# Redesigning a nanobody against an Imm33-like protein

The surface this nanobody covers is built from strands, the loops around them and a short stretch of helix, with aromatic, aliphatic and charged side chains mixed together. It belongs to a bacterial Imm33-like domain-containing protein.

Target sequence: MLPTTEQLQVAQRFAVLPLALTPSETVGVASNIRTALLPLNGLRHRPENGTSGWYLWAGEQFSEDPDFFRPLHHEHLSDWCPAAMPYLALPPGWRFLVAPDYEDVWFDEMLLEID

Starting nanobody: QVQLQESGGGLVQAGGSLRLSCAASGNIRSIDSVGWYRQAPGKERELVASIYRGYGTDYADSVKGRFTISRDNAKNTVYLQMNSLKPEDTAVYYCAAKVILGISPGTLRLAEKYYWGQGTQVTVSS

Here is the predicted structure of the unmutated complex.
Amino acid sequence: MLPTTEQLQVAQRFAVLPLALTPSETVGVASNIRTALLPLNGLRHRPENGTSGWYLWAGEQFSEDPDFFRPLHHEHLSDWCPAAMPYLALPPGWRFLVAPDYEDVWFDEMLLEID
Amino acid sequence: QVQLQESGGGLVQAGGSLRLSCAASGNIRSIDSVGWYRQAPGKERELVASIYRGYGTDYADSVKGRFTISRDNAKNTVYLQMNSLKPEDTAVYYCAAKVILGISPGTLRLAEKYYWGQGTQVTVSS
């Protein structure tokens, strides 16, 4: 519903209007999200068909497994990927990479133009 | 659009060294990673080394300990330092930039685009 204080602080840092998840929206979460692989990655497409537009994965590698991403409801996110939570009110088109000593957050308009 | 130009190839004796350069231009802020690939005659193109936006690196087993990939962000250039070269390293070397387009909503698969350089020949004589 409303952005958390931490989410508002991130939105302010990057000078964007926050777009919080709604309770019914899902986040696409990779099967490797609970591994120790770094960095934690996120990207956001436009919300669509019950999705928040967010996709999260761990590390630098991708799996070609068609089930690599699965939907996760928001009530499980803080248990599964707590390091992502501050960034999840960034609007569509935004990406982040985070690790304990590293943060890279940027806009990529190509994320708004998926076919 | 991303454009890549390789340089630094040539002829070298076994045990020698070369440094390849891959200069990027265009929409370089979209690049997720840069990789060096090689293709020897009659063989498939294979990944040699990658460097990621978060500065992680990967290497093929055949080059670990001999090759080093690195990046100079001020020059938008990725390097491949190749030491202890062997005749088996003879190939055309290509750099490629990977751009992540996103996750396709219908398939939930990663959508990527690769931009390739033209290649530079490395020849290692015995």

All structures and effects on binding here are computed, not measured. Residues are numbered sequentially along each chain, not by an antibody scheme. Mutations are always in the binder, and each design is made from and compared with the template, the best design so far.

## 1. Tyr52 to His

What happens when Tyr52 in CDR2 becomes a smaller ring, His? Predicted binding is about the same. Both rings lie against the target's Glu60, so this contact seems not to need tyrosine specifically. New backbone hydrogen bonds to the target's Trp106 and Glu60 bring no evident benefit, and the template stays.

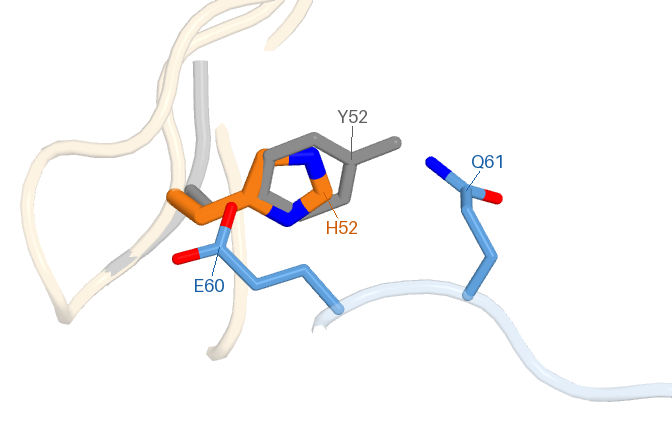
Tyr52 to His near the target's Glu60 and Gln61, with the old side chain gray, the new one orange and target residues blue. Here and below, any dashes link polar atoms that lie close in one sampled model; the text goes by what most predictions agree on, which may be fewer bonds.

## 2. Tyr52 to Phe, Arg109 to Lys

What about Tyr52 to Phe, together with Arg109 to Lys in CDR3? Predicted binding hardly moves. Phe still meets the target's Glu60 and also reaches Gln61, while Lys loses the arginine's hydrogen bond to the backbone of the target's Glu64. Neither that bond nor the tyrosine hydroxyl looks essential.

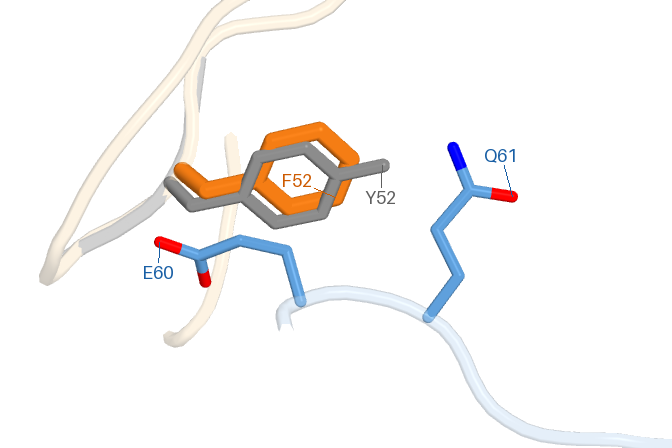
Tyr52 to Phe beside the target's Glu60 and Gln61.

## 3. Leu101 to Ile, Glu112 to Ser

How does CDR3 respond to Leu101 to Ile and Glu112 to Ser? Predicted binding is stronger, and this design becomes the template. Ile rests on the target's Met110, as Leu did. Glu112 had no stable partner, whereas Ser hydrogen-bonds to the target's Glu64, and the binder's Leu110 now reaches the target's Trp57. Removing a negative charge near Glu64 plausibly helps, but the two mutations cannot be credited separately.

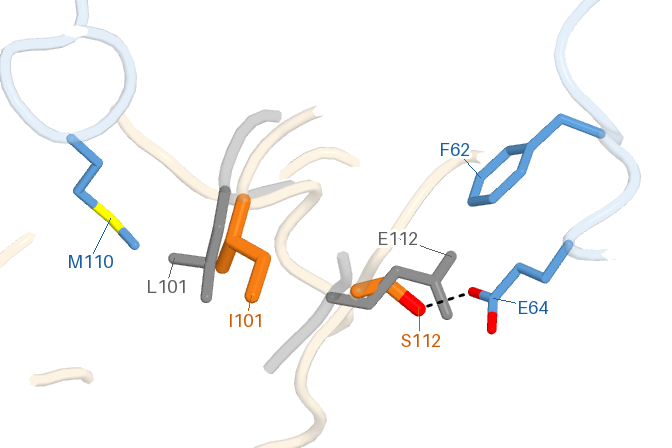
Leu101 to Ile and Glu112 to Ser, with the target's Phe62, Glu64 and Met110.

## 4. Ser30 to Thr, Tyr52 to Arg

What comes of Ser30 to Thr in CDR1, paired with Tyr52 to Arg? Predicted binding is much weaker. Position 30 only grazes the target with either residue. Arg52 stays against the target's Glu60 but loses the packing and hydrogen bond that Tyr makes with Gln61 in this template, and the binder's Gly56 lets go of Glu60. Losing the ring is the likelier cause, although Thr30 may contribute.

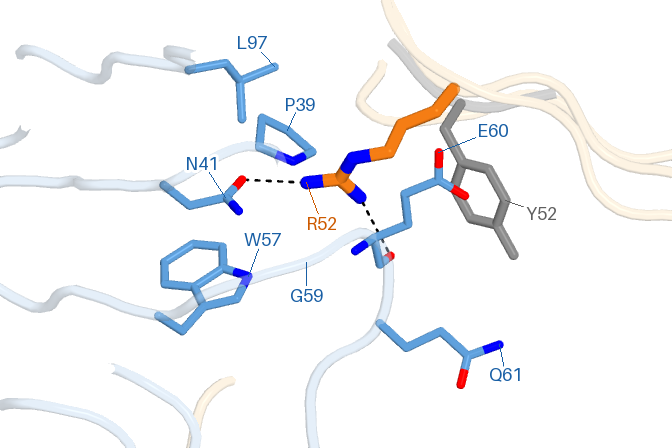
Tyr52 to Arg among the target's Pro39, Asn41, Trp57, Glu60, Gln61 and Leu97.

## 5. Val99 to Met, Arg109 to Lys

Do Val99 to Met and Arg109 to Lys, both in CDR3, make a difference? Predicted binding is essentially unchanged. Val sits against the target's Met110, which the longer Met only brushes. Lys again gives up the hydrogen bond to the target's Glu64 but still touches it and Pro66. These contacts appear to have some slack.

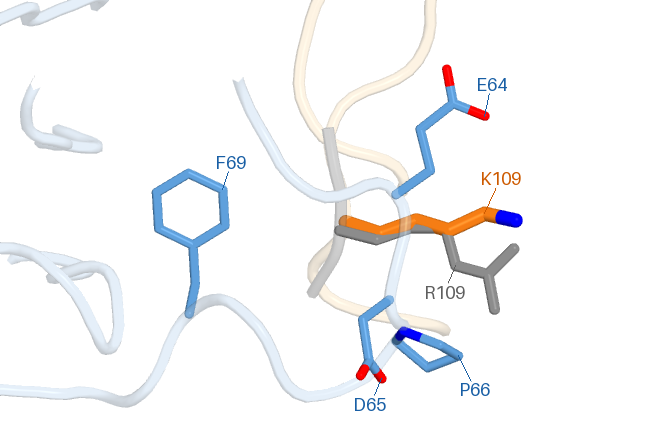
Arg109 to Lys near the target's Glu64, Asp65, Pro66 and Phe69.

## 6. Arg53 to Gly

What if Arg53 in CDR2 is reduced to Gly? Predicted binding is far weaker. The arginine lies along the target's Leu97 and Trp106 and forms a salt bridge with its Asp104. Gly has no side chain for either job, and its placement on the target becomes uncertain.

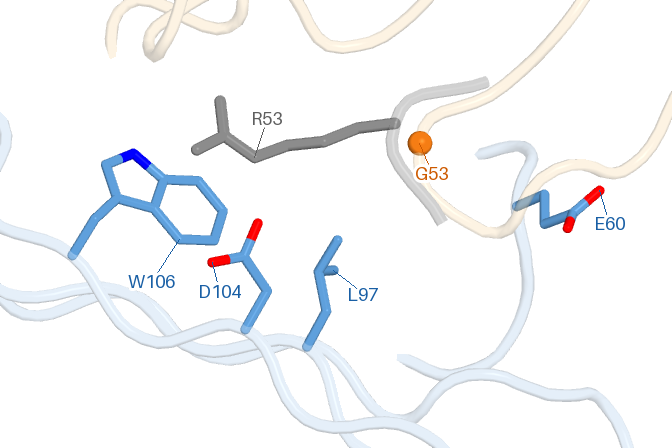
Arg53 to Gly, with the target's Glu60, Leu97, Asp104 and Trp106.

## 7. Arg53 to Tyr

And if Arg53 becomes Tyr? Predicted binding is again much weaker. Tyr makes a backbone hydrogen bond to the target's Tyr102 but reproduces neither the packing nor the salt bridge. The binder's Arg29 pairs with the target's Asp104 instead, without rescuing the design. The site seems to need arginine's combination of reach and charge, which bulk alone cannot supply.

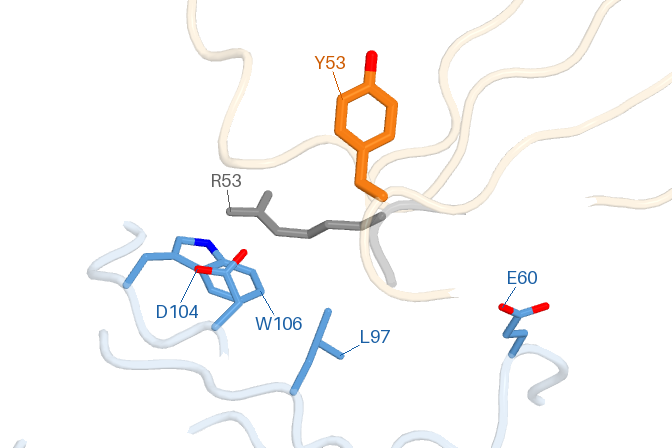
Arg53 to Tyr, with the target's Glu60, Leu97, Asp104 and Trp106.

## 8. Arg29 to Leu, Ser112 to Thr

Where do Arg29 to Leu in CDR1 and Ser112 to Thr lead? Predicted binding stays level. Position 29 only skims the target's Trp106, before and after. Thr retains the hydrogen bond to the target's Glu64 and adds contact with Phe62, suggesting that either small hydroxyl side chain suits position 112.

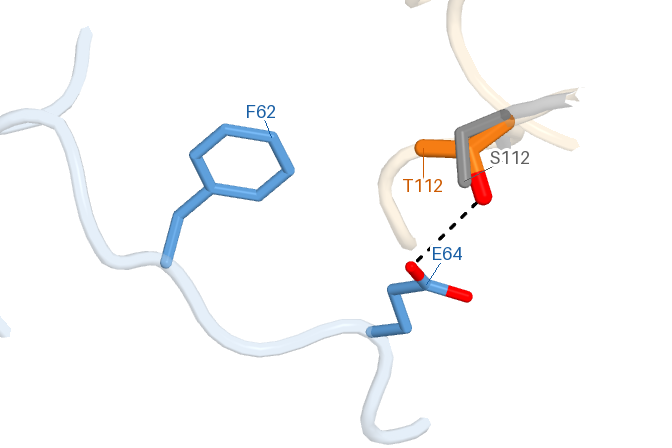
Ser112 to Thr beside the target's Phe62 and Glu64.

## 9. Gly54 to Thr, Gly56 to Ser

What does CDR2 make of Gly54 to Thr and Gly56 to Ser? Predicted binding is comparable to the template's. Where Gly54 made only glancing contact, Thr fits against the target's Pro39 and Tyr102 and hydrogen-bonds to Glu60. Position 56, however, loses its backbone bond to Glu60, so the gains and losses may cancel.

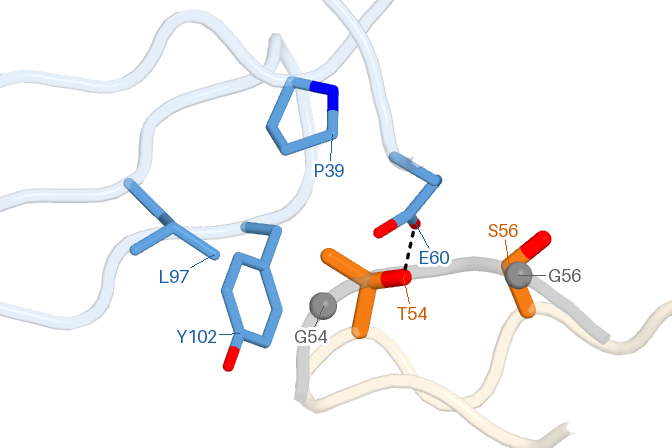
Gly54 to Thr and Gly56 to Ser, with the target's Pro39, Glu60, Leu97 and Tyr102.

## 10. Leu108 to Trp, Leu110 to Met

How do Leu108 to Trp and Leu110 to Met fare in CDR3? There is no clear shift in predicted binding. Trp spreads over the target's Thr26 to Gly28, Tyr55 and Pro71, replacing backbone hydrogen bonds to Phe68 and Phe69. Met keeps the leucine's contacts with the target's Trp57, Phe62 and Phe69 and adds Leu43 and Tyr55. The patch accommodates these hydrophobic replacements, but wider contact does not pay off here.

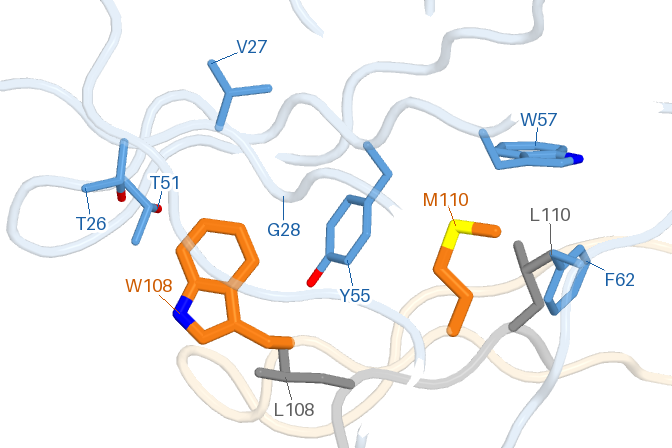
Leu108 to Trp and Leu110 to Met near the target's Thr26, Gly28, Tyr55, Trp57 and Phe62.

## 11. Pro105 to Asp

What follows from Pro105 to Asp in CDR3? Predicted binding is stronger, making this the new template. Neither residue has a lasting contact with the target, so direct interactions do not explain the gain. Releasing proline's backbone constraint may let the loop resettle: the binder's Ser104 now hydrogen-bonds to the target's Glu48, and the binder's Leu108 meets the target's Gly28.

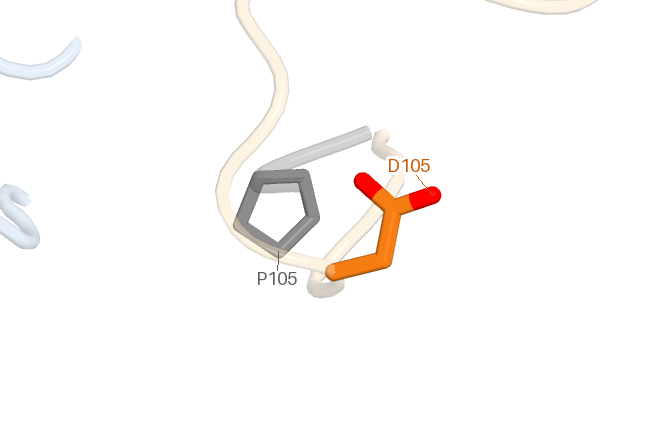
Pro105 to Asp, with the old binder laid onto the new pose and no target residue close enough to draw.

## 12. Thr107 to Ile, Tyr115 to Phe

Does CDR3 notice the more hydrophobic pair Thr107 to Ile and Tyr115 to Phe? Predicted binding remains much as it was. Ile trades a faint touch on the target's Tyr55 for packing against Pro66. Phe meets the target's Met110 just as Tyr did, so that hydroxyl appears dispensable.

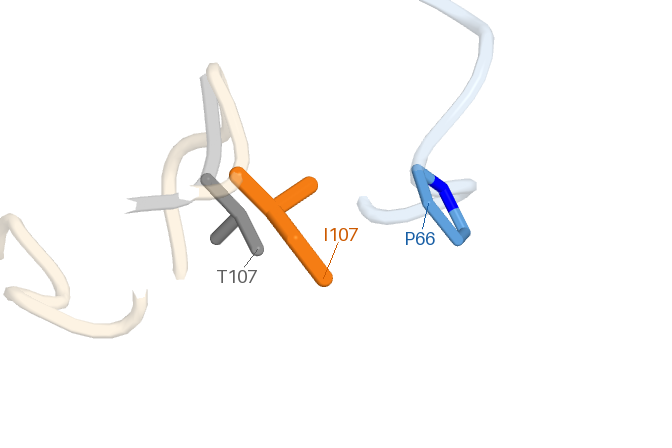
Thr107 to Ile beside the target's Pro66.

## 13. Ser104 to Asp

What is the effect of changing the binder's Ser104 to Asp? Predicted binding holds steady. Contact with the target's Ile114 survives, but the hydrogen bond to its Glu48 gives way to two negative charges close together. Water may screen that repulsion, though the contacts do not show why it is tolerated.

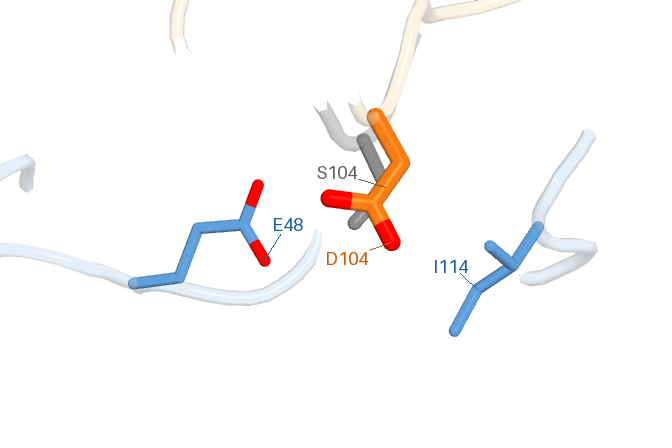
Ser104 to Asp near the target's Glu48 and Ile114.

## 14. Gly56 to Ser, Ser104 to Asp

What if Gly56 to Ser accompanies Ser104 to Asp? Predicted binding is stronger, and the template takes both mutations. The binder's Asp104 sits as in the previous design, while Ser56 hydrogen-bonds to the target's Glu60 in place of the glycine's backbone bond. The binder's Tyr52 leaves the target's Gln61 to nestle against Pro39 and Leu97 and hydrogen-bond to Asn41.

Since Ser104 to Asp alone is neutral, Ser56 probably tips the balance. Context seems to matter, because it brings no gain alongside Thr54 in design 9.

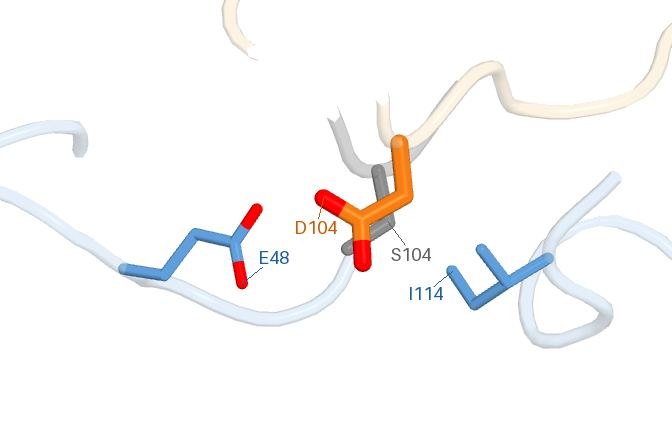
Ser104 to Asp, with the target's Glu48 and Ile114.

## 15. Tyr52 to Ser, Ile100 to Arg

How does the interface take Tyr52 to Ser with Ile100 to Arg in CDR3? Predicted binding is far weaker. Ser hydrogen-bonds to the target's Glu60 but forfeits the ring's contacts with Pro39, Asn41 and Leu97. Arg occupies the isoleucine's place against the target's Leu43, Trp57 and Phe62, putting a charge in a hydrophobic site close to the target's positive Arg95. Either mutation could account for the drop.

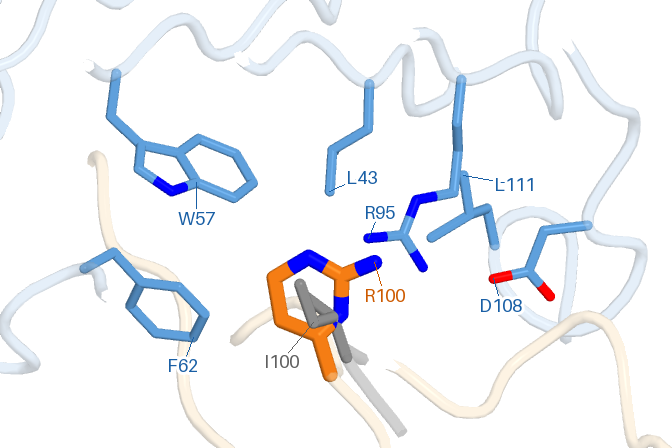
Ile100 to Arg among the target's Leu43, Trp57, Phe62 and Arg95.

## What this target wants

Design 14 is the best overall, with predicted binding far stronger than at the start and a confidently modelled interface. It carries Gly56 to Ser, Leu101 to Ile, Ser104 to Asp, Pro105 to Asp and Glu112 to Ser.

Final nanobody: QVQLQESGGGLVQAGGSLRLSCAASGNIRSIDSVGWYRQAPGKERELVASIYRGYSTDYADSVKGRFTISRDNAKNTVYLQMNSLKPEDTAVYYCAAKVIIGIDDGTLRLASKYYWGQGTQVTVSS

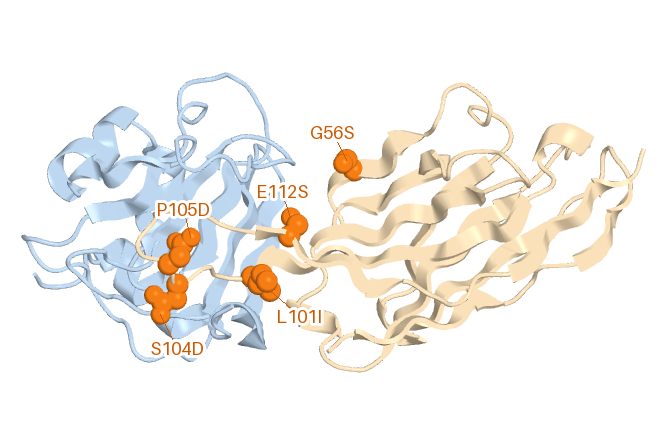
The final complex, with the target pale blue, the binder pale orange and the side chains that differ from the start as orange spheres.

In CDR2, the predictions favor Arg53, lying across the target's Leu97 and Trp106 and paired with its Asp104. They also favor a ring at binder position 52 and, in the final setting, Ser56 bonded to the target's Glu60. In CDR1, Asp32 forms a salt bridge with the target's Arg95, though no mutation tests it.

In CDR3, the favored pattern is hydrophobic side chains at 100, 108 and 110, covering the target's Leu43, Tyr55, Trp57, Phe62 and Phe69. Asp is preferred to Pro at 105, and a small hydroxyl residue suits 112, beside the target's Glu64.

The predictions argue most clearly against replacing Arg53. Less certainly, since these mutations come in pairs, they warn against removing the ring at 52 or putting a positive charge at 100.